User: The target is a universal stress protein from Halorhabdus: MQVLVGVGGTERSFGALEGALERARQAGDEVAVAVFDDPSATLTREQVRDRISTILEEYDRDVKLQDIDGDPGSQLVQVAENGEFDQLVLGDGNRTPMGKIQLDSIAQFVLFNSHVTVKLVR

The starting minibinder is: SIYKLLPDGIVEVGNQLIRVVKEGNSIAYLIRRNPDAEYDPSLSLEEQKRELRRFLEENRDRIIRIAGLTEEEFEEVAQDIVDLYEILTQ

Here is the predicted structure of the unmutated complex.
Amino acid sequence: MQVLVGVGGTERSFGALEGALERARQAGDEVAVAVFDDPSATLTREQVRDRISTILEEYDRDVKLQDIDGDPGSQLVQVAENGEFDQLVLGDGNRTPMGKIQLDSIAQFVLFNSHVTVKLVR
Amino acid sequence: SIYKLLPDGIVEVGNQLIRVVKEGNSIAYLIRRNPDAEYDPSLSLEEQKRELRRFLEENRDRIIRIAGLTEEEFEEVAQDIVDLYEILTQ
Repeated sequence: MQVLVGVGGTERSFGALEGALERARQAGDEVAVAVFDDPSATLTREQVRDRISTILEEYDRDVKLQDIDGDPGSQLVQVAENGEFDQLVLGDGNRTPMGKIQLDSIAQFVLFNSHVTVKLVR
Repeated sequence: SIYKLLPDGIVEVGNQLIRVVKEGNSIAYLIRRNPDAEYDPSLSLEEQKRELRRFLEENRDRIIRIAGLTEEEFEEVAQDIVDLYEILTQ
């Protein structure tokens, strides 16, 4: 299975990457990473890439990494569809104080504008 | 009813497909739009949410077995599926 992981610099997005790498090791998935600027994250693009490199080393994996420039939602859709990925993995699904799941605008855009299967990792 | 539980644990809900998966101790949701999904246009969103919740309860044991959930995790998952449905139909 070909899996694209979107990493924007939240802890949830790094956790989504780790989960995808663990599954790939067990199931033989091919993983690629798309790095984008997430307004809700505080890390710079360079810090995000550094953290990704640390994670890849820990999992003893070398994957294709692609920087996303421009609007993250539309660019993630374009990369996922052009690369014919089976899944786009996103770290999202924060809860309100009332316990209700929420999605960021990037995840909502992807879900409404693409036929790709989206894996939401909380 | 427009809700179906497919053999692999995919819940078909309105114009969306939602599948719960458990990997280790983590729960994730696989979602894909289904523009051909049928729904009852005479129901309000709140009525649709209640019908979906009832459907999930009616299939509790199958969902738990297929996804490997605990009873407590099912309660969280069922509410998440209803909330995701609402987001995707807005």

Expert: All structures and binding outcomes discussed here are computed predictions, not measurements.

User: What happens when the binder takes Arg32 to Glu, Arg33 to Tyr and Asp80 to Ala?

Expert: The result is a predicted loss, so the starting design stays. In the binder's second helix, Ala80 still touches target Ile101 but cannot keep the salt bridge to target Arg95. On the fourth strand, Tyr33 keeps target Phe112 and loses Leu111, while position 32 stays peripheral. Binder Leu84 also loses its packing. No single replacement can be blamed.

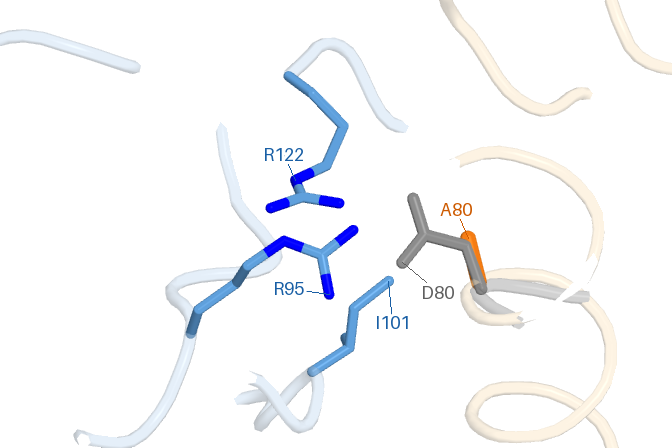
Binder Asp80 to Ala, with the old side chain gray, the new one orange, and target Arg95, Ile101 and Arg122 blue. Throughout, dashed lines are the polar contacts of just the one model drawn; the text counts only contacts that most of the models share.

User: What about Asp83 to Glu alone?

Expert: The prediction is about the same, and the replacement is not kept. The longer acid on the second helix still rests against target Lys100 and Ile101 but loses the hydrogen bond to the Ile101 backbone. Nearby salt bridges go too, perhaps offset by new hydrogen bonds to the backbone of target Arg122 and Phe112.

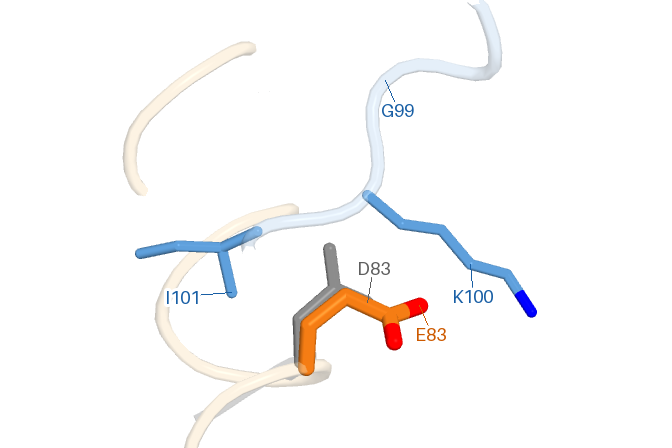
Binder Asp83 to Glu beside target Gly99, Lys100 and Ile101.

User: And Ile31 to Glu, Asp83 to Ser and Ile87 to Phe?

Expert: The modelled interface deteriorates, and all are dropped. Glu31 keeps the fourth strand's backbone bond to target Val118 but loses Leu120 and puts a charge beside Leu111, probably a poor match. Ser83 only grazes target Lys100 and Ile101. Phe87 adds target Leu111 and Phe112 to its contacts without rescuing the combination.

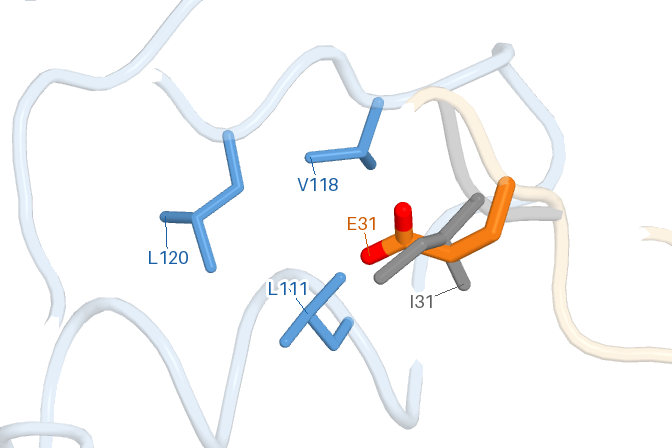
Binder Ile31 to Glu with target Leu111, Val118 and Leu120.

User: What does Arg32 to Trp do?

Expert: It brings a predicted gain, making this the best design so far. Arginine only brushes target His115, Val116 and Thr117, whereas tryptophan lies against Thr117, plausibly because its broad ring offers more packing surface. Binder Ile27 also gains a backbone hydrogen bond with target Arg122, and binder Asp83 a salt bridge with target Lys100.

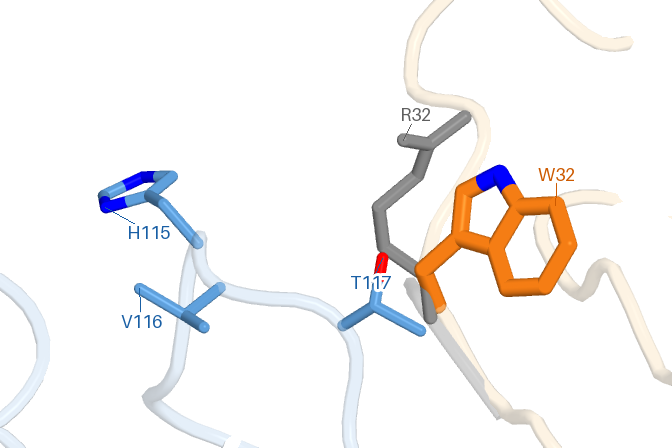
Binder Arg32 to Trp near target His115, Val116 and Thr117.

User: From there, what about Tyr29 to Asp, Glu86 to Ser and Leu88 to Phe?

Expert: That design is far less likely to bind, by the model, and is discarded. Beforehand, Tyr29 on the fourth strand bonds to the backbone of target Leu120 and leans on Arg122. On the helix, Glu86 pairs with target Lys100 and Leu88 touches target Leu111. Afterwards the binder cannot be placed reliably, so its new contacts are unknown.

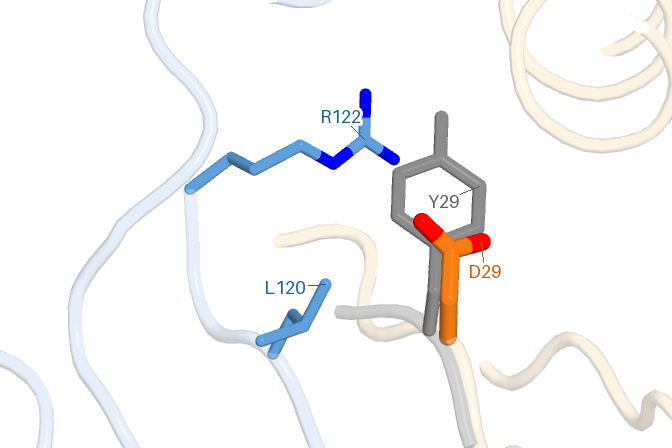
Binder Tyr29 to Asp with target Leu120 and Arg122.

User: How do Glu23 to Arg, Tyr29 to Leu and Leu30 to Phe fare?

Expert: They cause a large predicted loss and are not kept. Again, no dependable binding arrangement emerges. Glu23, on the third strand, normally pairs with target Lys119, which arginine might repel, and Leu30 fits against target Thr117 and Lys119. Since Tyr29 changes too, the causes cannot be separated.

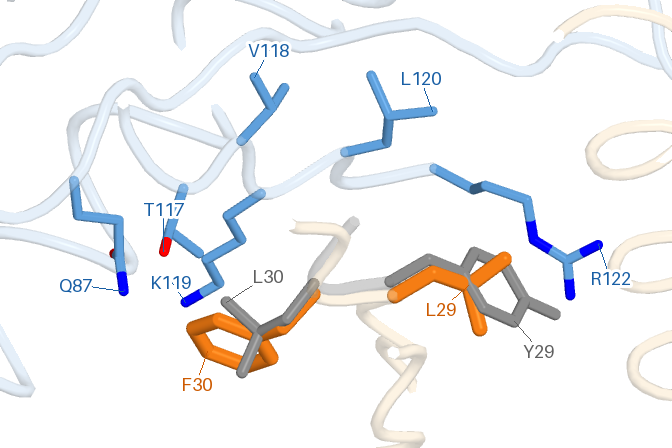
Binder Leu30 to Phe and Tyr29 to Leu near target Thr117, Lys119, Leu120 and Arg122.

User: And Tyr29 to Leu by itself?

Expert: The modelled interface deteriorates sharply, so tyrosine stays. Leucine preserves the backbone bond to target Leu120 but no longer lies against Arg122, and binder Ile27 loses its backbone bond to that arginine. This suggests that the flat ring helps hold the two strands together.

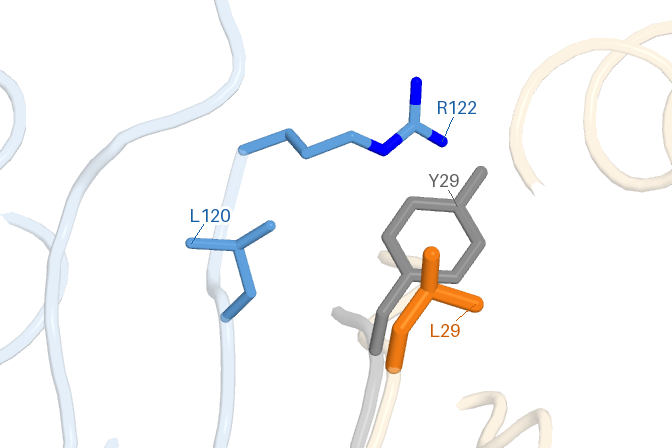
Binder Tyr29 to Leu beside target Leu120 and Arg122.

User: What comes of Ser26 to Arg, Ala28 to Ser and Arg33 to Lys?

Expert: The modelled interface improves, and these fourth-strand replacements join the best design so far. Arg26 reaches target Val121, where serine has no lasting contact. Ser28 sits against target Lys119 and Val121, as alanine does. Lys33 hydrogen-bonds to the backbone of target Phe112, which Arg33 by now only skims. The credit belongs to the group.

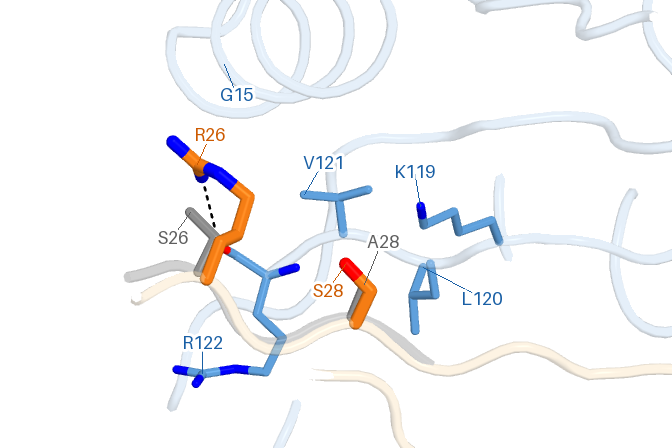
Binder Ala28 to Ser and Ser26 to Arg near target Lys119, Val121 and Arg122.

User: Suppose the step is Tyr29 to Trp, Glu76 to Tyr and Asp83 to Thr?

Expert: The binder becomes less likely to bind, by the model, so none is retained. Trp29 keeps the backbone bond but loses target Arg122, suggesting that not every ring fits there. Tyr76 settles against target Arg95, while Thr83 gives up the salt bridge to target Lys100 and the hydrogen bond to Ile101.

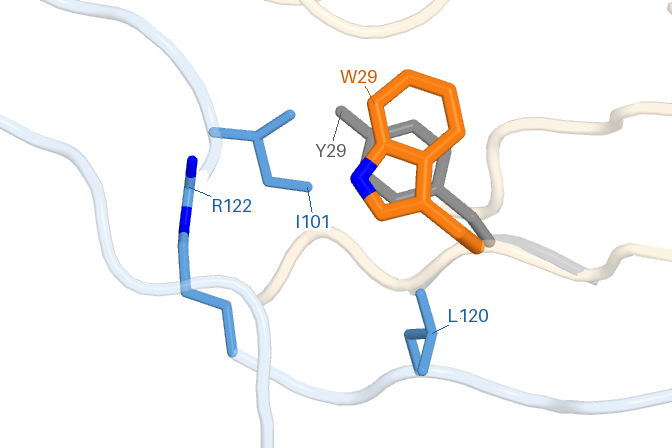
Binder Tyr29 to Trp with target Ile101, Leu120 and Arg122.

User: What about Glu76 to Gln, Leu84 to Phe and Glu86 to Pro?

Expert: The modelled interface holds about level, and these helix replacements are set aside. Gln76 meets target Arg122, and the larger Phe84 reaches target Leu120 as well as Ile101 and Leu103. Pro86 loses the salt bridge to target Lys100, and binder Asp80 loses its own to target Arg95. Added packing may balance the lost charge pairs.

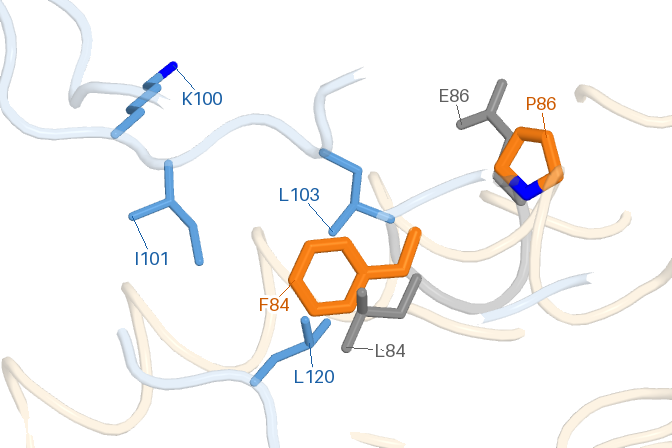
Binder Leu84 to Phe and Glu86 to Pro with target Lys100, Ile101, Leu103 and Leu120.

User: And Val21 to Asp, Leu30 to Ile and Ile31 to Trp?

Expert: A large predicted loss rules them out. Position 21 remains at the fringe of target Lys119, Ile30 loses target Thr117, and Trp31 keeps its contacts while adding packing against target Val118. These modest shifts do not readily explain so large a drop.

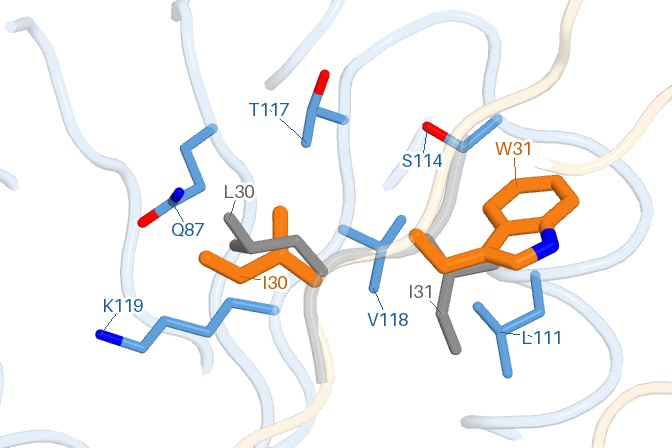
Binder Ile31 to Trp and Leu30 to Ile near target Leu111, Thr117, Val118 and Lys119.

User: What follows from Ile31 to Tyr, Trp32 to Ser and Leu88 to Met?

Expert: This design is about as likely to bind, by the model, and is not adopted. Tyr31 makes the same contacts as isoleucine. The small Ser32 hardly reaches target Thr117, and binder Lys33 loses its hydrogen bond. The flexible Met88 touches target Phe112 as well as Leu111, which may compensate.

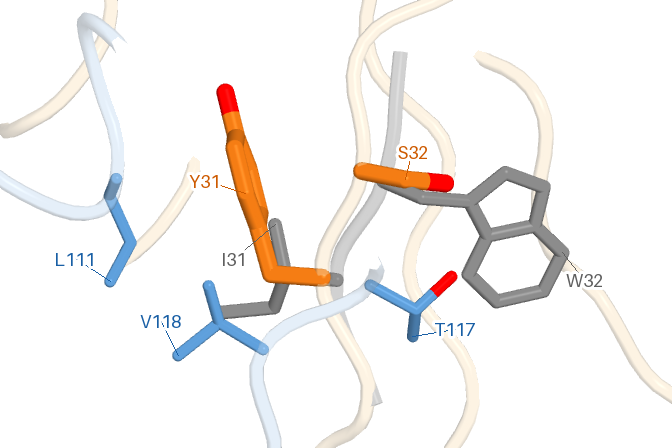
Binder Ile31 to Tyr and Trp32 to Ser with target Leu111, Thr117 and Val118.

User: What does Thr89 to Ser do?

Expert: There is no clear predicted gain or loss, so threonine stays. Neither side chain, at the end of the second helix, makes lasting contact with the target.

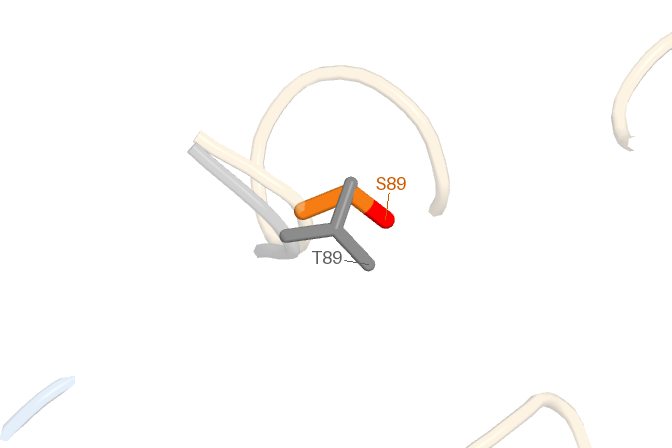
Binder Thr89 to Ser, with no target residue close enough to draw.

User: And Leu6 to Glu?

Expert: It gives a predicted loss and is dropped. Neither residue engages the target from this first-strand position, so the contacts offer no explanation. Exchanging a hydrophobic side chain for a charged one might unsettle the binder's own fold.

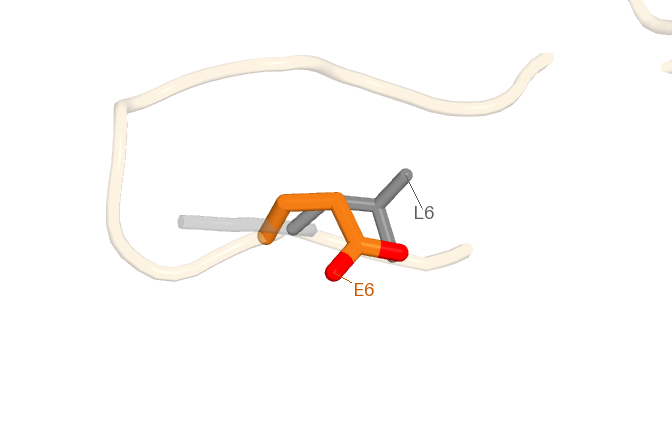
Binder Leu6 to Glu, with no target residue within drawing range.

User: How about Gln79 to Phe?

Expert: The modelled interface is essentially unchanged, and glutamine remains. From the second helix it only grazes target Gly99, and phenylalanine finds no steady partner.

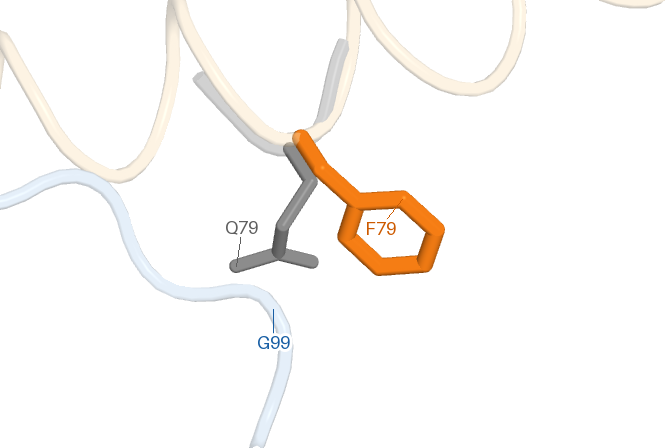
Binder Gln79 to Phe near target Gly99.

User: What happens with Tyr29 to Gln, Glu76 to Arg and Asp83 to Glu?

Expert: By the model, the binder is much less likely to bind, so the step is rejected. Gln29 loses the packing against target Arg122, as leucine does. Arg76 brings a positive charge close to target Arg95, and the salt bridges to target Lys100 disappear. Asp83 to Glu is neutral alone in an earlier design, which casts more suspicion on the other two.

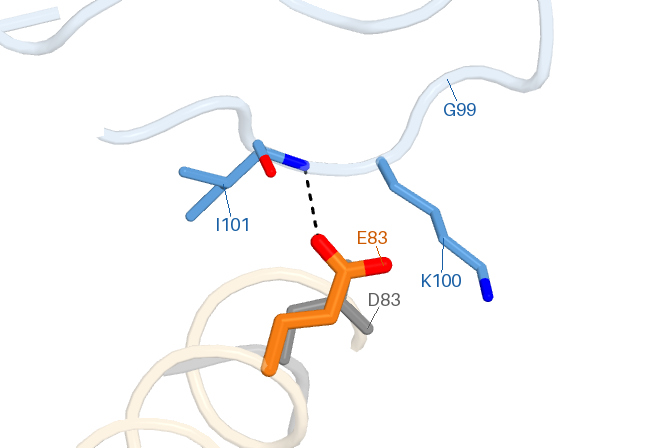
Binder Asp83 to Glu with target Gly99, Lys100 and Ile101.

User: And Gln16 to Trp, Tyr39 to Phe and Asp40 to Asn?

Expert: Together they yield a predicted gain and are carried forward. Gln16 has no steady target contact, but tryptophan reaches from the third strand onto target Leu111 and Phe112, a hydrophobic patch suited to a large ring. Loop positions 39 and 40 stay out of the interface, so Trp16 is a plausible contributor, though it is not tested alone. Binder Tyr29 also gains target Ile101, and binder Lys33 settles against target Phe112 and His115, while binder Asp83 loses its hydrogen bond.

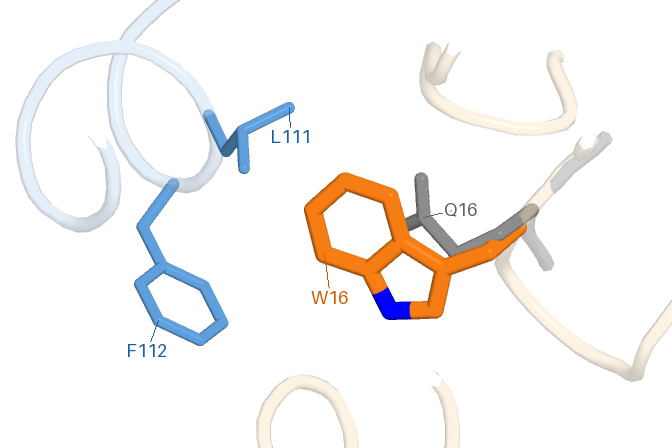
Binder Gln16 to Trp beside target Leu111 and Phe112.

User: Which design is best overall?

Expert: It is the one combining Gln16 to Trp, Ser26 to Arg, Ala28 to Ser, Arg32 to Trp, Arg33 to Lys, Tyr39 to Phe and Asp40 to Asn. By the model, it is far more likely to bind than the start, and its interface is predicted with confidence.

Its sequence is: SIYKLLPDGIVEVGNWLIRVVKEGNRISYLIWKNPDAEFNPSLSLEEQKRELRRFLEENRDRIIRIAGLTEEEFEEVAQDIVDLYEILTQ

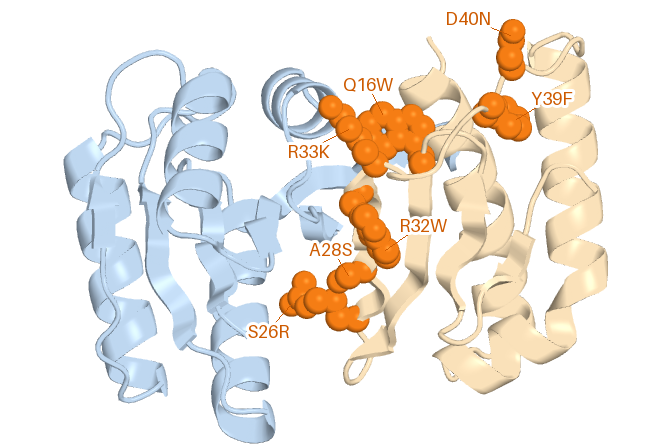
The whole final complex, with the target pale blue, the binder pale orange and side chains that differ from the start as orange spheres.

User: What does this target want from a binder?

Expert: The predictions favor a strand paired with the target's own, with backbone bonds from binder Tyr29 and Ile31 to target Leu120 and Val118. Tyrosine at 29 is the clearest preference, since every design replacing it does worse. Around it they favor Leu30 and Trp32 against target Thr117, an uncharged isoleucine or tyrosine at 31, and Arg26, Ser28 and Lys33 as a set.

They also favor hydrophobic cover, with binder Trp16 on target Leu111 and Phe112, and binder Leu84, Ile87 and Leu88 along target Ile101, Leu103 and Leu111. Acids suit the surrounding positive charges: binder Glu23 faces target Lys119 and Arg23, binder Glu76 and Asp80 face target Arg95, and binder Asp83 and Glu86 face target Lys100, although some salt bridges can go without a net predicted loss.

The predictions argue against arginine at binder positions 23 or 76, and glutamate or tryptophan at 31, though that evidence comes from combined replacements. They also disfavor glutamate at binder position 6, even though it lies away from the target.